A glutamate on the face of a helix stood out in this binding site, with side chains from both antibody chains gathered around it. It belonged to the target, an HPr-rel-A system PqqD family peptide chaperone from Haliea, and the binder was an antibody Fv. Every structure and binding outcome described here was computed, and none was measured.

Target sequence: MMHGWQLTSHDTLILEEVGDCVAVYSSATGETHLLDALPAEVLSCLSSGACLTHLELAVAVAEVADEPWENWQPQVCNVLERLASMQLVERFAR

Starting heavy and light variable domains: VH: QVQLVQSGAEVKKPGASVKVSCKAFGYTFTDFPMHWVRQAPGQGLEWVGWIDPEDGDTNYAQKFQGRVTMTRDTSISTAYMELSRLRSDDTAVYYCARGNDNGRKFLIWGQGTMVTVSS VL: DIQMTQSPSSVSASVGDRVTIACRASESIIIMLNWYQQRPGKAPQLLIYAVFRLHSGVPSRFSGSGSGTDFTLTINSLQPEDFATYYCQQYGSLPWTFGGGTKLEIK

Predicted complex (target, then binder):
């Protein structure tokens, strides 16, 4: 069964570009994280309110790259687990 | 300014061929695939095929296989679509459209070329 | 070939209304779906790609949703320039195919 990912419920995220990175503040944790391009792009995809699988996120990320979307799956999976450990995203059963 | 300029309208008899041109301006012609899409009067859009202008490689929709030929002349940044053995249901506006880097979305469209096949 | 079915084929609405347009694929295309807007007598223009990504310059009143086989384009607070025909297009597998279009007319 493939799980979706969404922004953490009951949280307000504030994102701001800082040079080549994105700073994200979570009101739920009170923490600020500095994210590289890929994690920031994954959060941007989820900010539409969608619940997306890692497969769907890989396709979305591949739109800005000149590579097959399949090549992005391992990196997106790693990014999602990292973002979850920061309490910025959560799994959702679909 | 990026744009695609197509050749003028054509009137053809059934059985003839037509060759539509599409000249690219404002970008490196060989960096992006060129697609052809048609629209019969009052109807929707139908993908005909694409050409990679770098090497001339093509892919045609099955419906047009054997009747369509796409070519290009890189020295004048121009793509061509030739459709043979015309019939009345080939009457349509034919668009060229430039894809993005991976060729999967149509960012820039030509103005369209009306091809009328009269019985 | 992947068949794309749009509904409704036409809709009448007033300025300020909210409109939704549906698109269904005959097999899963994940999120490999674009939306185009075509005004009368003009070439189509890219509106949305990958279901939810707005093309540069597209107003935020446009949004897209869906995945797999069922997709929706939503236009909030219609403006006079939004009366046009809308097409979905899949890029999951060749040949790339379009929906039949939805004509949005002023009421």
């Amino acid at each position: 069964m493939m799980h979706g990912w969404q922004l953490t419920s009951h949280d307000t995220l504030i994102l701001e570009e800082v040079g080549d990175c994105v700073a994200v503040y979570s009101s739920a944790t009170g923490e600020t994280h500095l994210l590289d391009a890929l994690p920031a792009e994954v959060l941007s995809c989820l900010s539409s309110g969608a619940c997306l699988t890692h497969l769907e996120l890989a396709v979305a990320v591949a739109e800005v790259a000149d590579e097959p979307w399949e090549n992005w799956q391992p990196q997106v999976c790693n990014v999602l687990e990292r973002l979850a450990s920061m309490q910025l995203v959560e799994r959702f059963a679909r | 300014q990026v744009q695609l300029v197509q050749s003028g309208a054509e009137v053809k008899k059934p059985g003839a061929s037509v060759k539509v041109s599409c000249k690219a301006f404002g970008y490196t012609f060989t960096d992006f695939p060129m697609h052809w899409v048609r629209q019969a009067p009052g109807q929707g859009l139908e993908w005909v095929g694409w050409i990679d202008p770098e090497d001339g490689d093509t892919n045609y929709a099955q419906k047009f296989q054997g009747r369509v030929t796409m070519t290009r002349d890189t020295s004048i940044s121009t793509a061509y679509m030739e459709l043979s053995r015309l019939r009345s249901d080939d009457t349509a506006v034919y668009y060229c459209a430039r894809g993005n880097d991976n060729g999967r979305k149509f960012l820039i469209w030509g103005q369209g070329t009306m091809v009328t096949v009269s019985s | 070939d992947i068949q794309m079915t749009q509904s409704p084929s036409s809709v009448s609405a007033s300025v300020g209304d909210r409109v939704t347009i549906a698109c269904r694929a005959s097999e899963s295309i994940i999120i490999m779906l674009n939306w185009y807007q075509q005004r009368p007598g003009k070439a189509p223009q890219l509106l949305i790609y990958a279901v939810f990504r707005l093309h540069s310059g597209v107003p935020s009143r446009f949004s897209g949703s869906g995945s797999g086989t069922d997709f929706t384009l939503t236009i909030n607070s219609l403006q006079p320039e939004d009366f046009a025909t809308y097409y979905c297009q899949q890029y999951g597998s060749l040949p790339w195919t379009f929906g039949g279009g939805t004509k949005l007319e002023i009421k």

Residues are numbered sequentially along each chain, not by an antibody scheme. The central glutamate, target E63, formed a salt bridge with heavy K105, accepted a hydrogen bond from light Y91 and lay against light Y49 and A50. Light I30, I31 and M32 in CDR-L1 covered target L55, E56, V59, A60 and W69. In CDR-L2, light F52 rested on target C45 and L52, while light R53 paired with target E41. Heavy CDR-H3 lay beside the target loop running from D66 to P68.

Light F52L made a poorer predicted binder than the starting sequence. The phenylalanine had covered target C45 and L52, and with leucine the complex could not be placed reliably. Leucine is also hydrophobic, so the patch probably needed the reach or flat face of the ring. The start remained the parent sequence, the one on which further mutations were made.

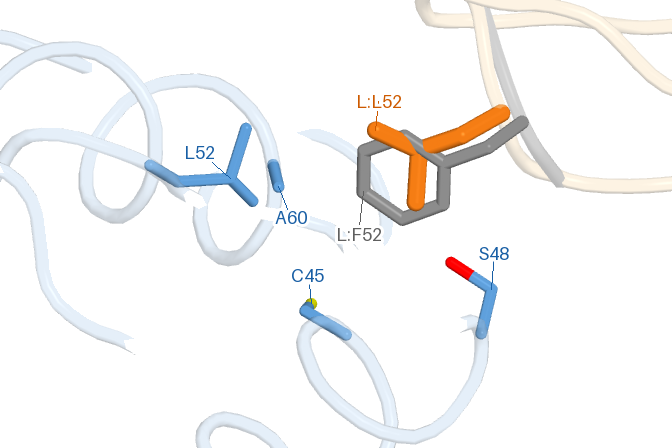
Light F52L near target C45, L52 and A60, with the old side chain in gray, the new one in orange and target residues in blue. These views use one predicted model apiece and draw its polar contacts as dashes; a bond that most other predictions lack is treated as absent in the text.

Heavy N102H + light R53V gave a far poorer predicted binder. Heavy N102 had only grazed target D66, whereas light R53 had made a salt bridge to target E41 and a hydrogen bond to the backbone of target A60. A valine side chain can do neither, making it the likelier cause, but the design yielded no trustworthy structure and did not separate the two mutations.

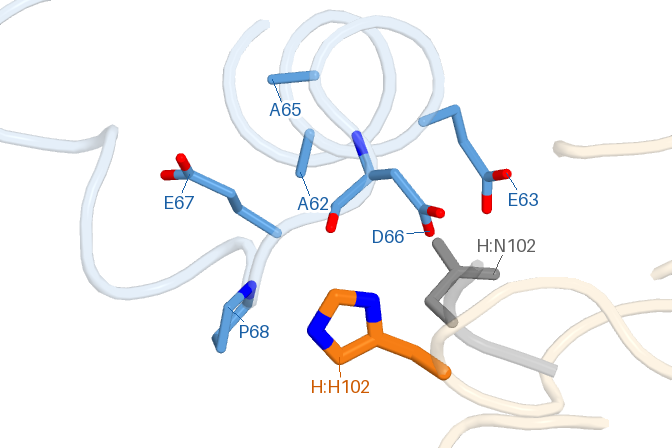
Heavy N102H beside target E63, D66, E67 and P68.

With heavy N102L, the design was a better predicted binder. Where asparagine had scarcely reached the target loop, leucine lay along D66, E67 and P68. Its neighbors engaged too: heavy N100 settled against target D66, and heavy R104 gained a salt bridge to that aspartate and a hydrogen bond to the backbone of target E67. Even an acidic loop offers nonpolar surface, here a proline ring and side-chain methylenes, which leucine plausibly exploited. This design became the parent sequence.

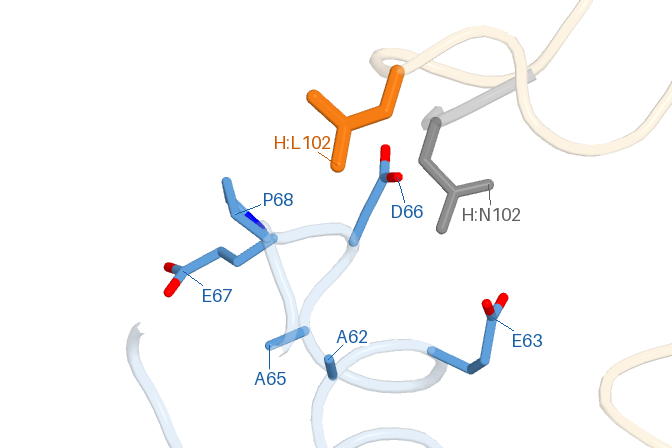
Heavy N102L beside target E63, D66, E67 and P68.

Heavy N100Q produced a much poorer predicted binder. This CDR-H3 asparagine had sat against target D66 and hydrogen-bonded to it, and no dependable binding geometry emerged for glutamine. The two share an amide and differ by one methylene, which suggested that the position was sensitive to length.

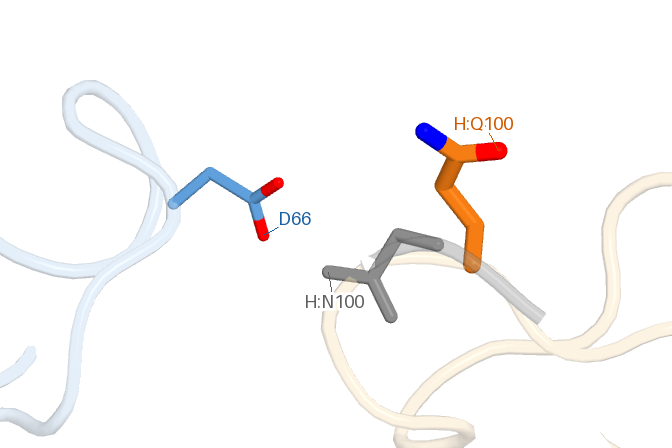
Heavy N100Q with target D66.

Heavy D101F left predicted binding about where it was. The aspartate had pressed close to target D66, an uncomfortable meeting of negative charges, while hydrogen-bonding to it through the backbone. Phenylalanine removed both the repulsion and the packing, changes that may have offset each other, and the backbone bond survived. The parent sequence was kept.

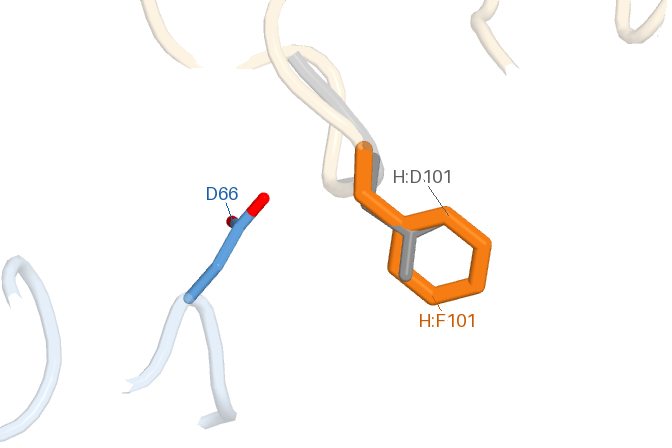
Heavy D101F with target D66.

The design carrying light I31R was a far poorer predicted binder. Isoleucine had fitted against target E56, V59 and A60 on the helix, and the arginine variant could not be positioned with confidence. A nearby glutamate can make arginine look attractive, but this spot apparently called for a compact hydrophobic shape more than a complementary charge.

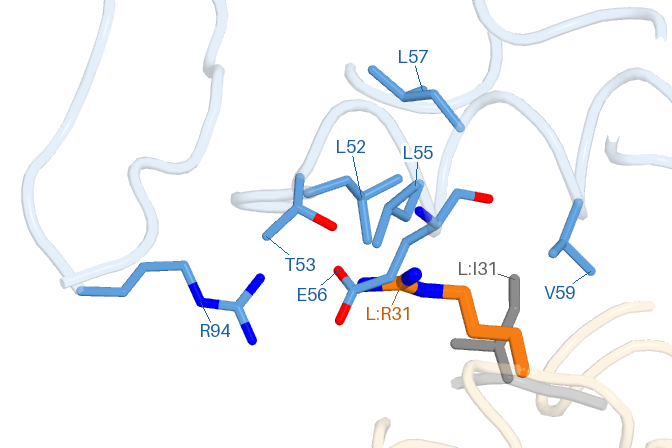
Light I31R, overlaid on the parent's pose, with target L55, E56, V59 and R94.

Heavy D101K + light Y49K yielded a better predicted binder. Heavy K101 kept the backbone bond to target D66 without the charge conflict, and light K49, a framework residue, lay against target E63 as the tyrosine had. Light R53 added a salt bridge to target E63 and contact with V64, while heavy R104 lost its links to target E63, D66 and E67. Extra positive charge plausibly suited this acidic surface, although neither mutation could be credited alone. Both were carried into the parent sequence.

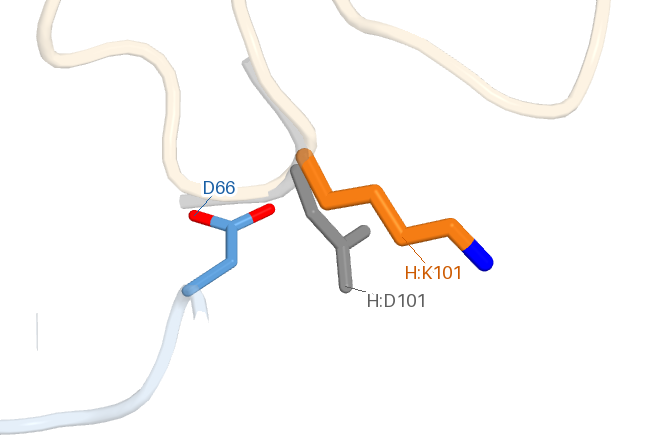
Heavy D101K with target D66.

Light I31F resulted in a much poorer predicted binder. The isoleucine's fit against target E56, V59 and A60 gave way to an uncertain complex. Hydrophobicity alone was evidently insufficient, and the ring was probably too bulky to sit so close to the helix.

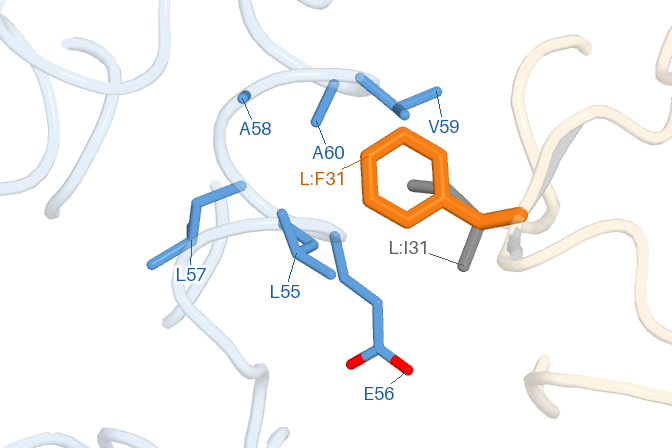
Light I31F, overlaid on the parent's pose, with target E56, V59 and A60.

After heavy L102K, the design was neither a better nor a poorer predicted binder. Lysine retained the leucine's contact with target D66 but not with E67 or P68, and light M32 picked up target W69. Its methylenes and positive charge may have compensated for covering less of the acidic loop. Leucine stayed in the parent sequence.

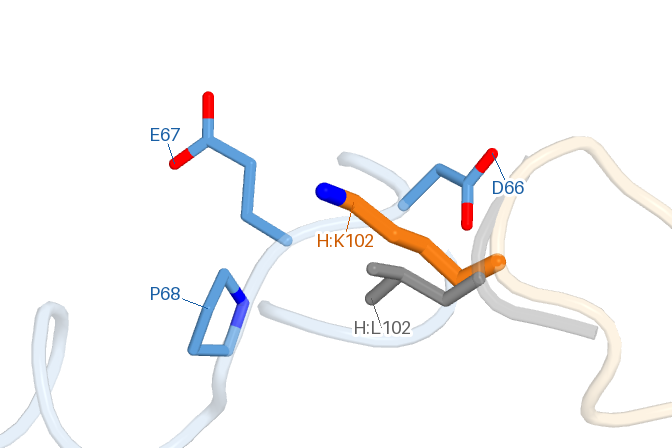
Heavy L102K beside target D66, E67 and P68.

Heavy K101R made no appreciable difference to predicted binding. Arginine preserved the backbone hydrogen bond to target D66, and light M32 again met target W69. A main-chain contact can tolerate many side chains, and this exchange also conserved the charge. The lysine was retained.

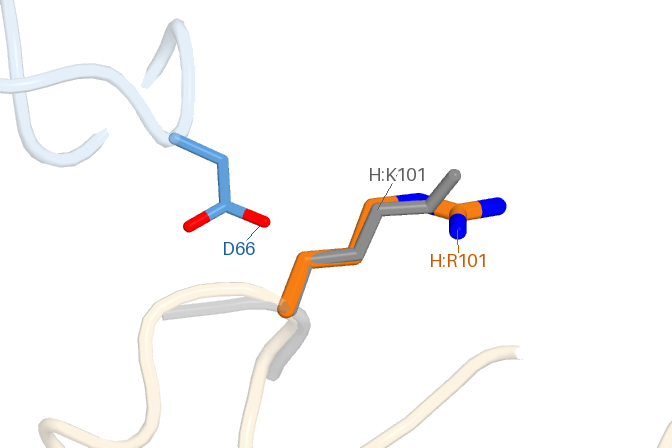
Heavy K101R with target D66.

Light R53E turned the parent sequence into a far poorer predicted binder. The arginine had bridged target E41 and E63, hydrogen-bonded to the A60 backbone and leaned on A60, E63 and V64. No reliable arrangement was found with glutamate, which would presumably be repelled by both acidic partners and could not donate the hydrogen bond.

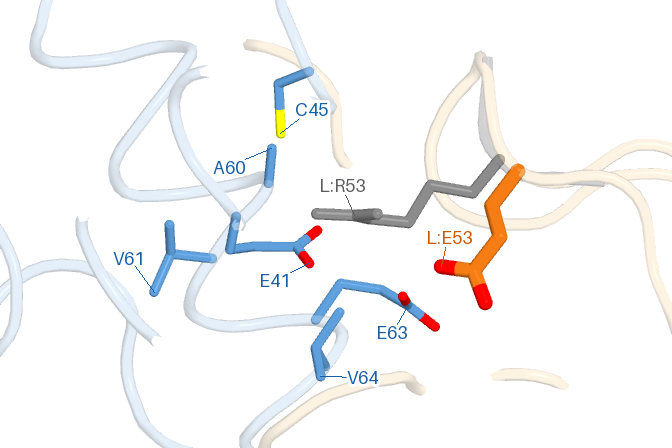
Light R53E, overlaid on the parent's pose, with target E41, A60, E63 and V64.

Heavy R104Q gave a far better predicted binder. Neither the arginine in the parent sequence nor the new glutamine touched the target consistently, so direct contacts did not explain the result. Elsewhere, heavy L102 gained a backbone hydrogen bond to target D66, and light M32 rested on target W69. Glutamine may have let CDR-H3 settle more favorably against the target loop. This design became the parent sequence.

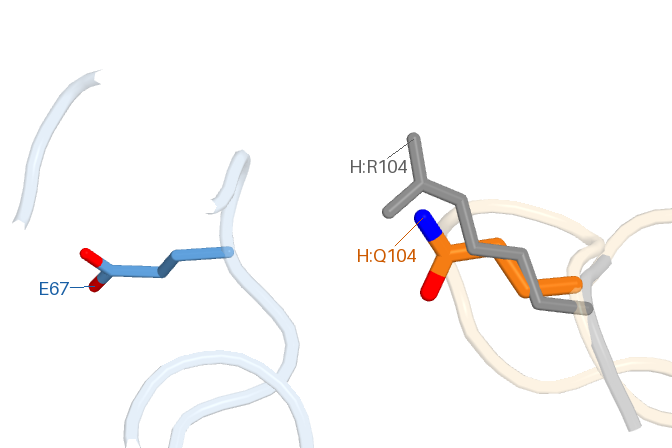
Heavy R104Q with target E67.

Light I31Y + A50S was a much poorer predicted binder. Light I31 had lain on target E56, V59 and A60, and light A50 against target E63, but the new complex was too uncertain to interpret. Crowding by tyrosine would agree with the phenylalanine result, though a cost from the more polar serine could not be excluded.

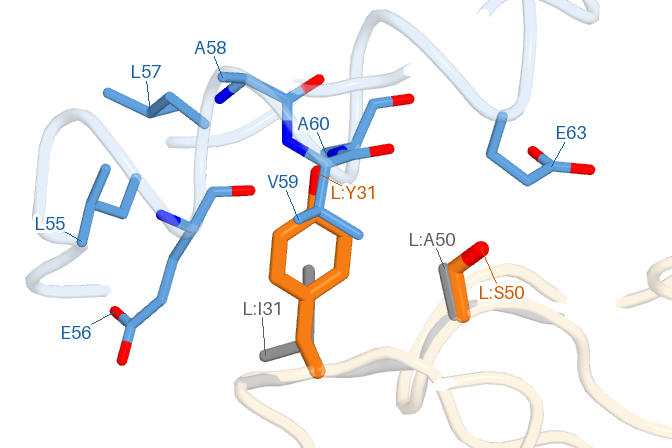
Light I31Y + A50S, overlaid on the parent's pose, with target E56, V59, A60 and E63.

With light I31H, the antibody was a far poorer predicted binder. Histidine still touched target E56 and V59 but lost A60, and heavy L102 lost its backbone bond to target D66. New contacts from light I30 to target L55 and from light S67 to target R94 did not make up the difference. A flat, polar ring seemed unable to fill the space as isoleucine had.

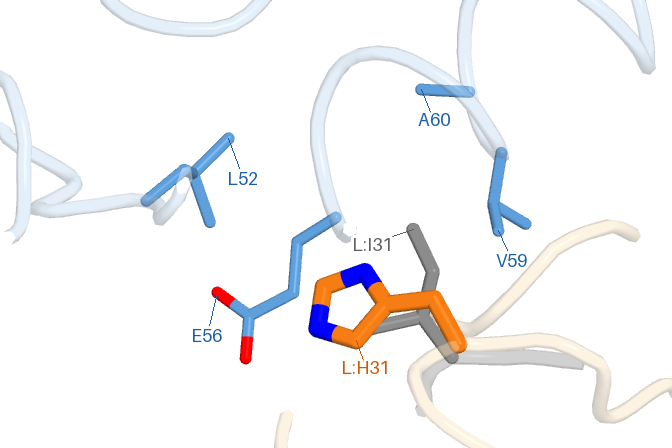
Light I31H beside target L52, E56, V59 and A60.

Light R53I led to a poorer predicted binder. Isoleucine lay against target A60 and E63 but gave up the arginine's salt bridges and its hydrogen bond to the target backbone. Light Y91 gained a hydrogen bond to target E63, while light K49 lost touch with that glutamate and heavy L102 lost its backbone bond to target D66. Nonpolar contact appeared to replace only part of what arginine supplied.

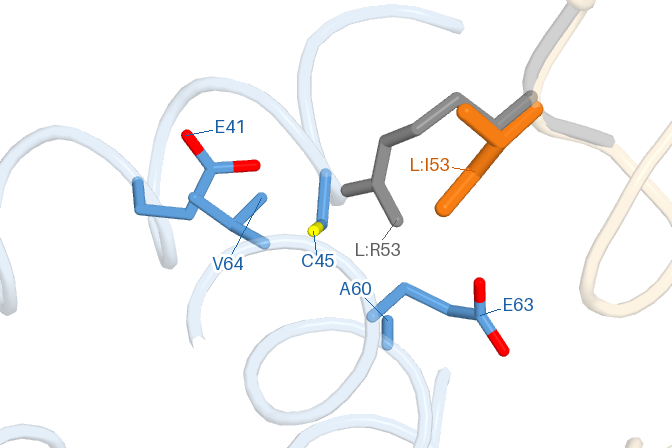
Light R53I beside target E41, A60, E63 and V64.

Heavy L102Y + light I31L made a poorer predicted binder. Tyrosine still covered target D66, E67 and P68, but the backbone bonds from heavy positions 101 and 102 to D66 disappeared. Light L31 kept target E56 and V59 while losing A60, and light F52 lost target L52. The larger ring or the altered branching, or both, may have shifted the fit, and neither mutation was kept.

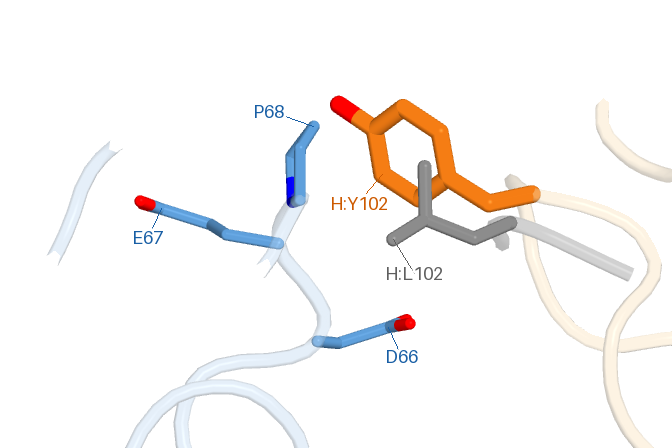
Heavy L102Y beside target D66, E67 and P68.

The best design overall carried heavy D101K + N102L + R104Q together with light Y49K. It was a far better predicted binder than the start, and its interface was modelled with confidence.

Final sequences: VH: QVQLVQSGAEVKKPGASVKVSCKAFGYTFTDFPMHWVRQAPGQGLEWVGWIDPEDGDTNYAQKFQGRVTMTRDTSISTAYMELSRLRSDDTAVYYCARGNKLGQKFLIWGQGTMVTVSS VL: DIQMTQSPSSVSASVGDRVTIACRASESIIIMLNWYQQRPGKAPQLLIKAVFRLHSGVPSRFSGSGSGTDFTLTINSLQPEDFATYYCQQYGSLPWTFGGGTKLEIK

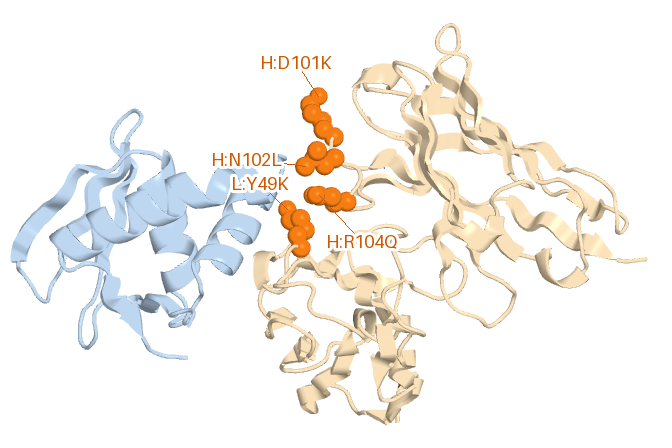
The whole final complex, with the target in pale blue, the binder in pale orange and the side chains that differ from the start as orange spheres.

On and around the target helix, the predictions favored closely fitted hydrophobic side chains from the light chain. Isoleucine at light 31 suited target E56, V59 and A60, flanked by light I30 and M32 reaching target W69, and phenylalanine at light 52 suited target C45 and L52. Around the target's glutamates, they favored arginine at light 53, bridging E41 and E63. Heavy K105, light K49 and light A50 also met target E63, and light S67 hydrogen-bonded to target E56, although none of these positions was tested alone.

Along the target's D66 loop, the predictions favored asparagine at heavy 100, leucine at heavy 102 (lysine did about as well when tried) and backbone hydrogen bonds from heavy 101 and 102. Heavy 101 accepted varied side chains, and glutamine was preferred to arginine at heavy 104, so added positive charge was no universal remedy even on this acidic site. The changes to avoid, by these predictions, were rings or arginine at light 31, replacement of the arginine at light 53, a smaller aliphatic side chain at light 52 and a longer amide at heavy 100.